Biochemist: The target is a DUF1795 domain-containing protein from Chloroflexota.

Target sequence: MARQGTPAFTGLVLHRDKKWRFKFWYPDGWHRFDLAPGHEGVLYAPEPGDYSTSFSVEAKDIGVKTQESDLDALKEGFLEGLKSLDGLQIEWQDAWVAGALIGLEAKYTFREGEATRKRWVRLLYEGSRQFHVVAQGSSPEEYDYWLPMLNEMMMTLQID

Starting minibinder: DQIELIRQFLKAQIASFKALIALIRKRAGNGEFSPKQFKKILRRLLIFQKKYKKLDRMARRRA

A model of the two together, with the target as the first chain:
Amino acid sequence: MARQGTPAFTGLVLHRDKKWRFKFWYPDGWHRFDLAPGHEGVLYAPEPGDYSTSFSVEAKDIGVKTQESDLDALKEGFLEGLKSLDGLQIEWQDAWVAGALIGLEAKYTFREGEATRKRWVRLLYEGSRQFHVVAQGSSPEEYDYWLPMLNEMMMTLQID
Amino acid sequence: DQIELIRQFLKAQIASFKALIALIRKRAGNGEFSPKQFKKILRRLLIFQKKYKKLDRMARRRA
Repeated sequence: MARQGTPAFTGLVLHRDKKWRFKFWYPDGWHRFDLAPGHEGVLYAPEPGDYSTSFSVEAKDIGVKTQESDLDALKEGFLEGLKSLDGLQIEWQDAWVAGALIGLEAKYTFREGEATRKRWVRLLYEGSRQFHVVAQGSSPEEYDYWLPMLNEMMMTLQID
Repeated sequence: DQIELIRQFLKAQIASFKALIALIRKRAGNGEFSPKQFKKILRRLLIFQKKYKKLDRMARRRA
């Protein structure tokens, strides 16, 4: 069943990670989950029974200090990795540098069983820290429904 | 419910691992690592690979 209208505004709450030094604002009432064992970060979902619609940030130390000249290699590997997704359709992609931050970014759809998922991904590098940011809808329709809130979380994400 | 979270996470992670592999391969090819640095990097990559393999096994067994 397709949703009607837009999700109700419920206010924004700050998520701050002191260890990995990132923050973003998420909608009040979204449910917080830890990531898979051995992975540090957080996942927020508007509905606790459907993790396929969610916003997540994973942080890790990759053991190599990144620099601007790494952009092309990182982009090549990122795009190669996306090709493992069934039925991948890239809507757009970008790779950029902003000060000390390197960003790889894509919006795409892919098949998961009989479902079509829509995802907006950013891989962000600052020094030896990697942040893997995923905004996903369980379907393109769910993505569009939640997009104002997914966009708010993505656009308020700050890395110190 | 945990199985679906693992599957979602696994599917998102391959691109980040491939990006890291590509970076390391390029810098190693350019001679940018001492043998000691390269050994540490390889150990870290093995740890990441083991984590991905563990997630894959959990997702397949719980399917």

All structures and binding outcomes here are computed predictions, not measurements.

Do the binder substitutions A19R, L20I and R44Y cost us any binding?

Structural biologist: Yes, predicted binding falls sharply. In the starting binder, A19 sits against target L74 and F78, while L20 and R44 both touch target I62. The variant cannot be placed reliably, so its contacts are unknown. A long, charged arginine probably suits that hydrophobic patch poorly, but the three effects cannot be separated.

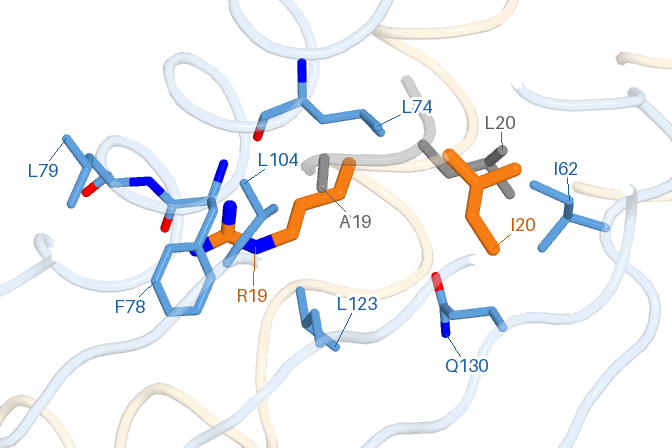
A19R and L20I overlaid on the earlier pose near target I62, L74 and F78, with old side chains gray, new ones orange and target residues blue. Only one of the repeated predictions is pictured each time, with dashes for its possible hydrogen bonds; the text follows the consensus of the predictions, so the two can differ.

Biochemist: Rank Q8E, Q13W, L23N and L55G together against the starting design.

Structural biologist: The starting design is predicted to bind far more strongly. Its Q8 and Q13 hydrogen-bond to target S54 and E58, while L23 touches target D70 and L74, and L55 meets target H39. With all four replaced, no dependable binding arrangement emerges.

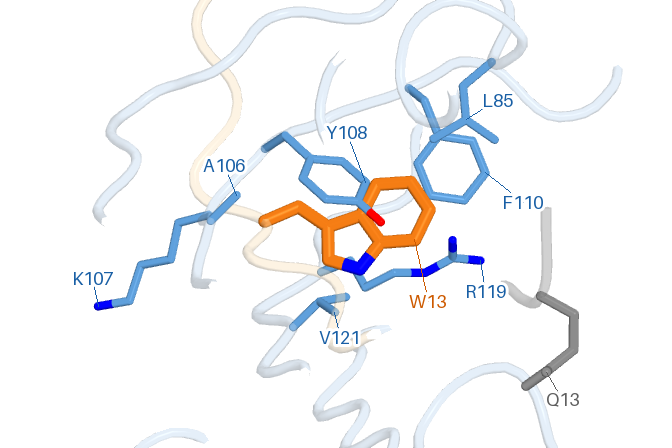
Q13W overlaid on the earlier pose, with target L85, Y108, F110 and R119.

Biochemist: If I6Y, Q8I and F9Q were the only differences, would binding remain the same?

Structural biologist: No, it is predicted to increase greatly, making this the best design so far. Binder position 6 had no steady partner, but tyrosine reaches target A36 and P37. I8 gives up the hydrogen bond to target S54, rests on target Y51 and makes a backbone hydrogen bond with target R119. Where F9 touched target L35, H39 and E58, Q9 keeps L35 and bonds to the backbone of target A36. A closer grip on that loop may explain the joint gain.

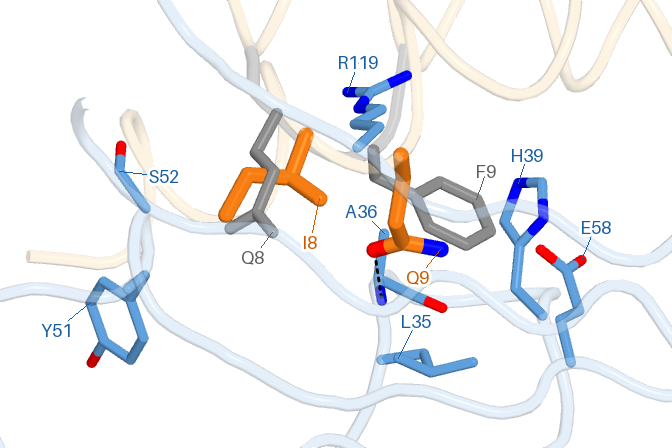
Q8I and F9Q with target L35, A36, Y51 and R119.

Biochemist: Is adding R7H, A15F, S16Y and F48N likely to gain or lose affinity?

Structural biologist: It is expected to lose a great deal. The binder's small A15 fits against target F78, G81 and L82, and S16 against target L123. Aromatic rings may crowd these spots, while F48N removes the ring lying on target K60 and I62. Without a reliable model of the new complex, that remains inference.

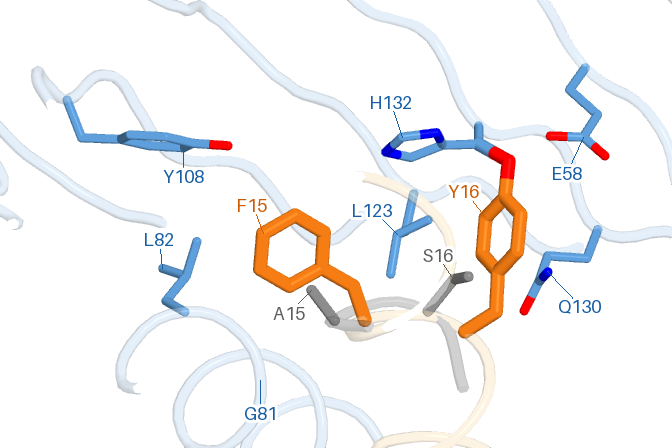
A15F and S16Y with target G81, L82, L123 and H132.

Biochemist: Does K11D cost us anything?

Structural biologist: No, it gains predicted binding and is carried forward. Binder K11 lay against target L85 and E112. Aspartate keeps the L85 contact and forms a salt bridge with target R119, which plausibly outweighs repulsion from the target's nearby E112. Binder I8 also shifts from target Y51 to V134 and Q136.

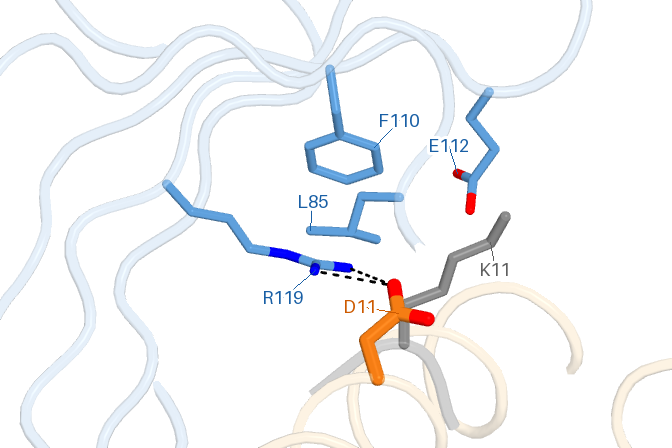
K11D with target L85, F110, E112 and R119.

Biochemist: Which binds more strongly, the best design so far or its variant with A19K, K26R, R27A and R44H?

Structural biologist: The best design so far, by a wide predicted margin. The variant has no trustworthy placement. It puts a charge at binder position 19 again, removes R27's salt bridge to target D70, and replaces R44, which bonded to the backbone of target D61. Any of these could contribute.

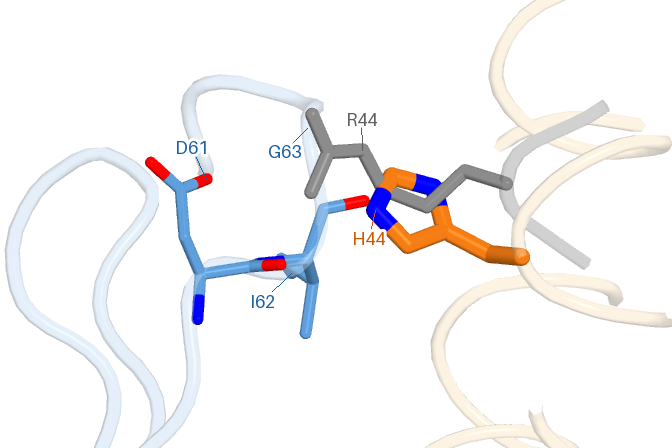
R44H overlaid on the earlier pose beside target D61, I62 and G63.

Biochemist: Would binding stay the same with Q2F, S16P, L23A and F48K?

Structural biologist: No, modelled binding drops steeply. Binder position 2 moves from target Y51 to P37, and K48 loses the phenylalanine's hold on target K60 and I62. P16 and A23 keep their old partners, but proline tends to disrupt a helix and alanine offers less surface than leucine, so those contacts may be poorer.

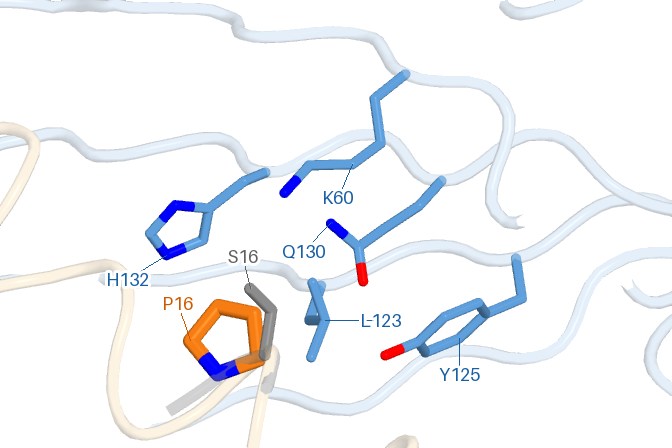
S16P with target L123, Y125, Q130 and H132.

Biochemist: Assess whether A12N is likely to gain or lose affinity.

Structural biologist: Likely neither; predicted affinity holds, and A12 stays. Asparagine keeps the alanine's packing and backbone hydrogen bond with target H132 and adds hydrogen bonds to target E58 and H132. Those may only repay the cost of stripping water from the amide.

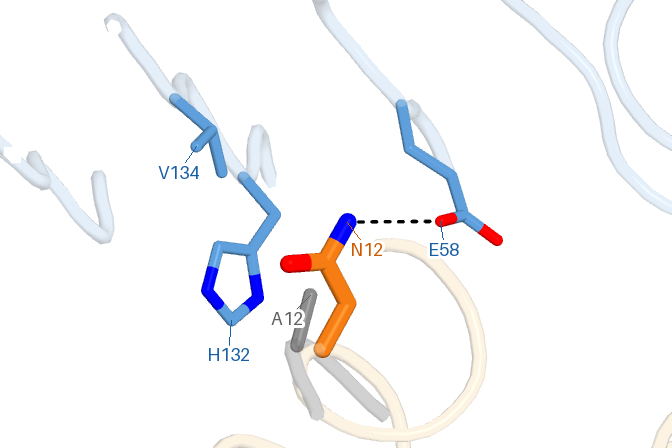
A12N with target E58, H132 and V134.

Biochemist: Is there a binding cost to L20F?

Structural biologist: No, binding is predicted to hold, and L20 is retained. The leucine touches target I62, and the ring extends to target V64 too. Binder R44 gains a salt bridge with target D61, but Q13 loses its bond to target E58 and F48 leaves target I62. The changes may cancel.

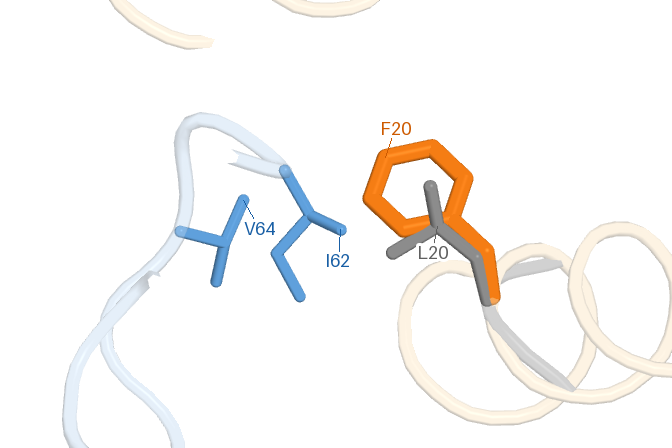
L20F with target I62 and V64.

Biochemist: Rank A19V against the best design so far.

Structural biologist: The alanine version is computed to bind much more strongly. Valine keeps target L74 and F78 and adds target G77 and Y125, yet binder A12 loses its backbone bond with target H132 and D11 leaves target L85. This suggests a space so tight that even valine displaces the helix. Its lower helix preference may also matter.

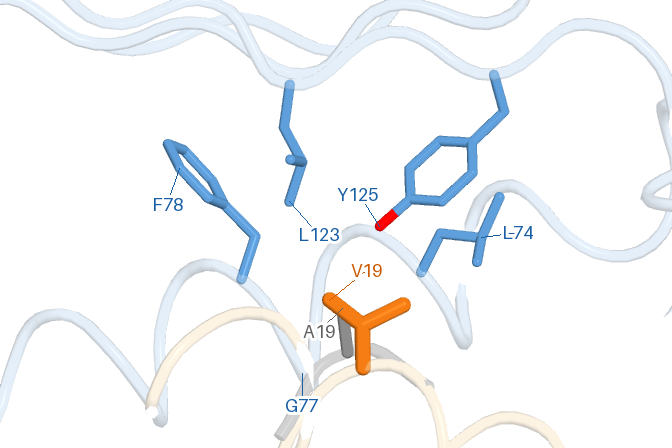
A19V with target L74, G77, F78 and Y125.

Biochemist: If only D1L, A12L, R27K and E32Q differed, would binding be unchanged?

Structural biologist: No, the prediction is a large decrease. Binder L12 reaches target L123 as well as H132, K27 preserves the salt bridge to target D70, and position 1 makes little contact either way. However, target Q67 loses both R27's packing and E32's hydrogen bond. That loss or crowding by L12 could be responsible.

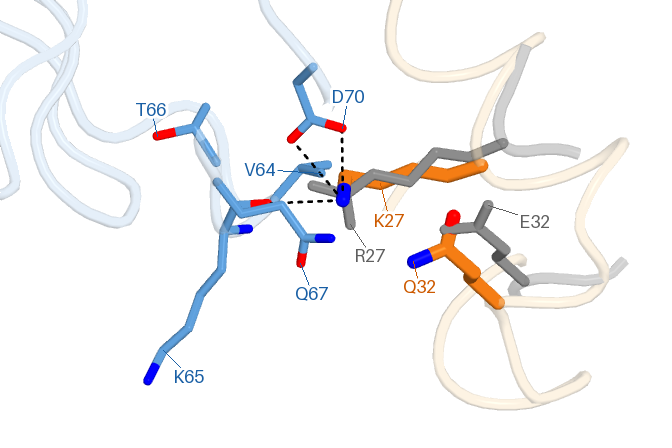
R27K and E32Q with target V64, K65, Q67 and D70.

Biochemist: Are Q9W, A15N, L23V and R27H together likely to raise or lower affinity?

Structural biologist: They are expected to lower it greatly. Binder Q9 bonded to the backbone of target A36, A15 and L23 covered target F78 and L74 respectively, and R27 paired with target D70. The variant alters polar and hydrophobic contacts at once, and its placement is too uncertain to show which matters most.

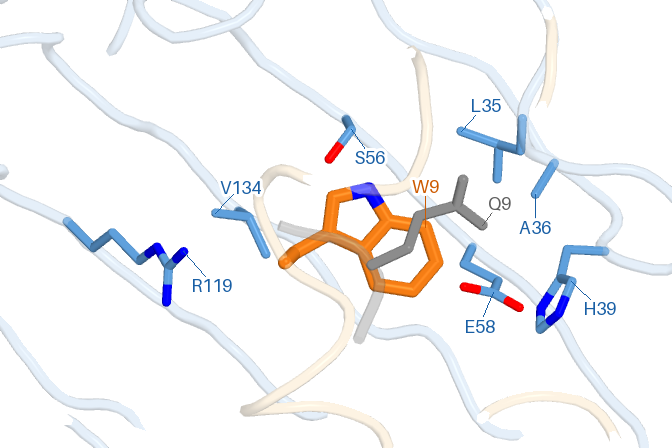
Q9W overlaid on the earlier pose near target L35, A36, H39 and E58.

Biochemist: Do S16Y, K18N, F48Q and M58W cost us binding?

Structural biologist: Yes, a large loss is predicted. Binder position 16 turns from target L123 to K60 and I62, which position 48 no longer holds. N18 stays on target G77 and G81, but W58 loses the methionine's contact with target P37. Binder R44 also releases target D61 and I62, so the second helix seems less well seated.

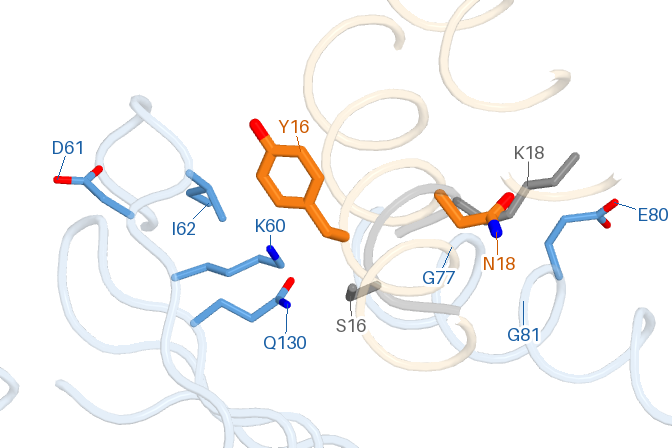
S16Y and K18N with target K60, I62, G77 and G81.

Biochemist: How does a variant with L5I, S16M, K18A and R44Q rank?

Structural biologist: The best design so far is predicted to be far stronger. Binder I5 swaps target L43 for F33, M16 extends beyond target L123 to Q130 and H132, and A18 loses target G81. Q44 only grazes the target D61 and I62 that arginine held. Bulk at 16 or lost reach at 44 may be the problem.

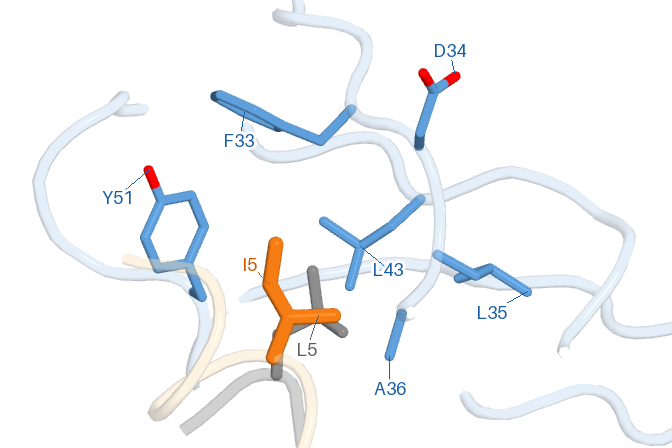
L5I with target F33, L35, L43 and Y51.

Biochemist: Would binding remain the same with I8Q, K18A, L20F and M58K?

Structural biologist: No, it falls heavily in the prediction. Binder position 8 leaves target V134 and Q136 to bond with target S52, and D11 loses its salt bridge to target R119. Positions 18 and 58 also lose most or all of their contact. L20F was neutral alone, so the changes around 8 and 11 are likelier suspects.

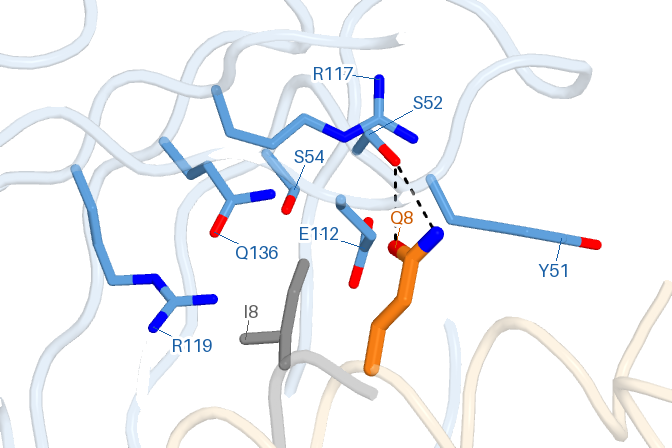
I8Q with target S52, R119 and Q136.

Biochemist: Assess D1S, L5I, I14R and L23M for a gain or loss of affinity.

Structural biologist: A gain is predicted, and all four join the best design so far. Binder I5 keeps the leucine's partners, target L43 and Y51, and adds target F33 and L35. M23 keeps target D70 and L74 and adds V64. R14 trades packing on target G81 for a hydrogen bond to target S84, while position 1 stays peripheral. Fuller hydrophobic coverage may help, though no substitution is isolated, and L5I also appeared in a losing combination.

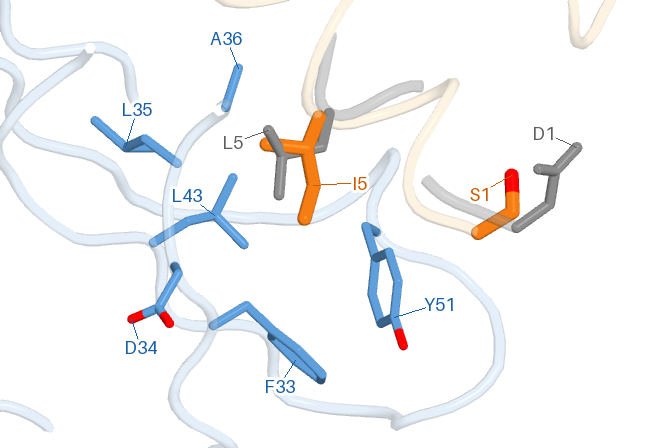
L5I and D1S with target F33, L35, L43 and Y51.

Biochemist: Do we give up any binding with E4K, I5V, Q13T and A19L?

Structural biologist: Yes, modelled binding is much weaker. Binder K4 turns a like-charge pairing with target D50 into a salt bridge, but approaches the target's positive R117. V5 loses target F33, and T13 loses the glutamine's bonds to target E58 and K60. L19 adds contacts with target G77, L123 and Y125, probably overfilling the space as valine seemed to.

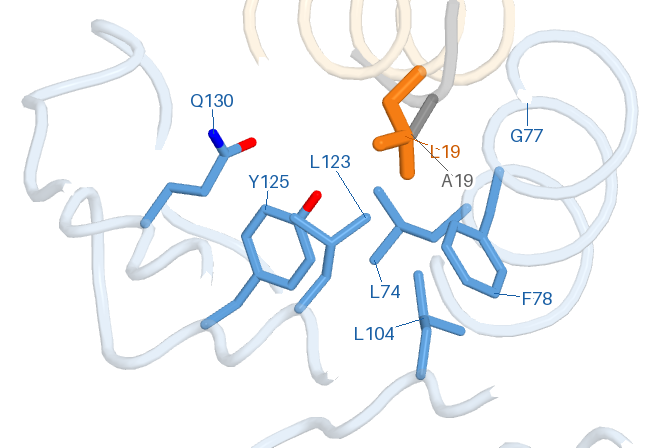
A19L with target L74, F78, L123 and Y125.

Biochemist: Rank the combination R14P, K18N, R27A and F48A against the best design so far.

Structural biologist: The variant is predicted to be far weaker. Binder A27 loses all the arginine's contacts, including target D70, and A48 merely brushes target K60. N18 keeps its partners, while P14 touches target S84 without the hydrogen bond and may distort the helix.

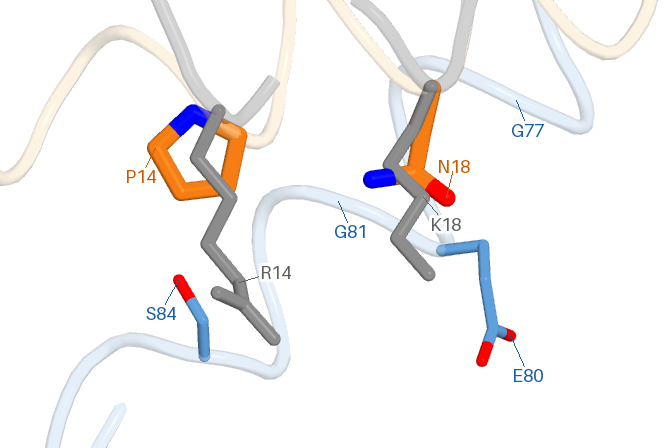
K18N and R14P with target G77, G81 and S84.

Biochemist: If E4D, A12G and K18A were the only differences, would binding remain the same?

Structural biologist: Yes, it is predicted to stay about level, so they are not adopted. Binder D4 remains by target D50 and Y51, G12 keeps only slight contact with target H132, and A18 retains target G77 but loses G81. The trimmed side chains appear dispensable here, at least in combination.

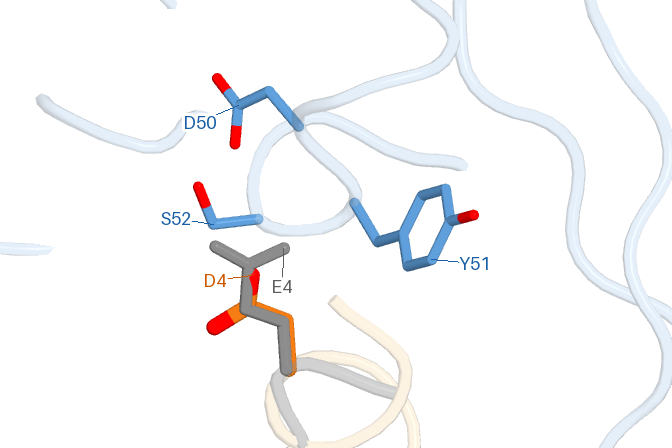
E4D with target D50, Y51 and S52.

Biochemist: Which design is best overall?

Structural biologist: The one carrying D1S, L5I, I6Y, Q8I, F9Q, K11D, I14R and L23M. It is predicted to bind far better than the start, with a confidently modelled interface.

Its sequence is: SQIEIYRIQLDAQRASFKALIAMIRKRAGNGEFSPKQFKKILRRLLIFQKKYKKLDRMARRRA

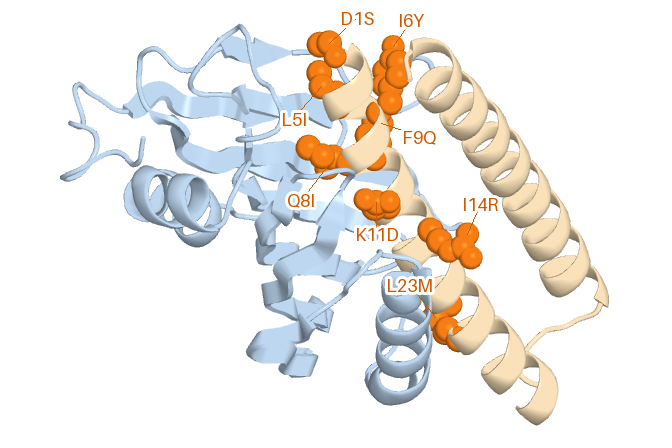
The final complex, with the target pale blue, the binder pale orange and side chains that differ from the start as orange spheres.

Biochemist: What does this target want from a binder?

Structural biologist: The predictions favor a first helix that carries most of the interface, with hydrophobic side chains toward both ends: I5 on target F33, L35 and L43, Y6 on target A36, I8 on target V134, and M23 on target V64 and L74. Its middle favors small residues. The evidence is clearest for A19, and comes only from combined substitutions for A15 and S16. Position 12 tolerates alanine, asparagine or glycine.

The favored polar contacts are binder D11 with target R119, supported by a single substitution, then Q9 with the backbone of target A36, Q13 with target E58 and K60, and R27 with target D70. From the second helix, the long R44 and aromatic F48 hold the target around I62.

The predictions argue against enlarging position 19 and, less directly, against bulk at 15 or 16, proline in the first helix, or replacing R27, R44 or F48. Extra contacts seem to pay only when the helix can still sit close against the target.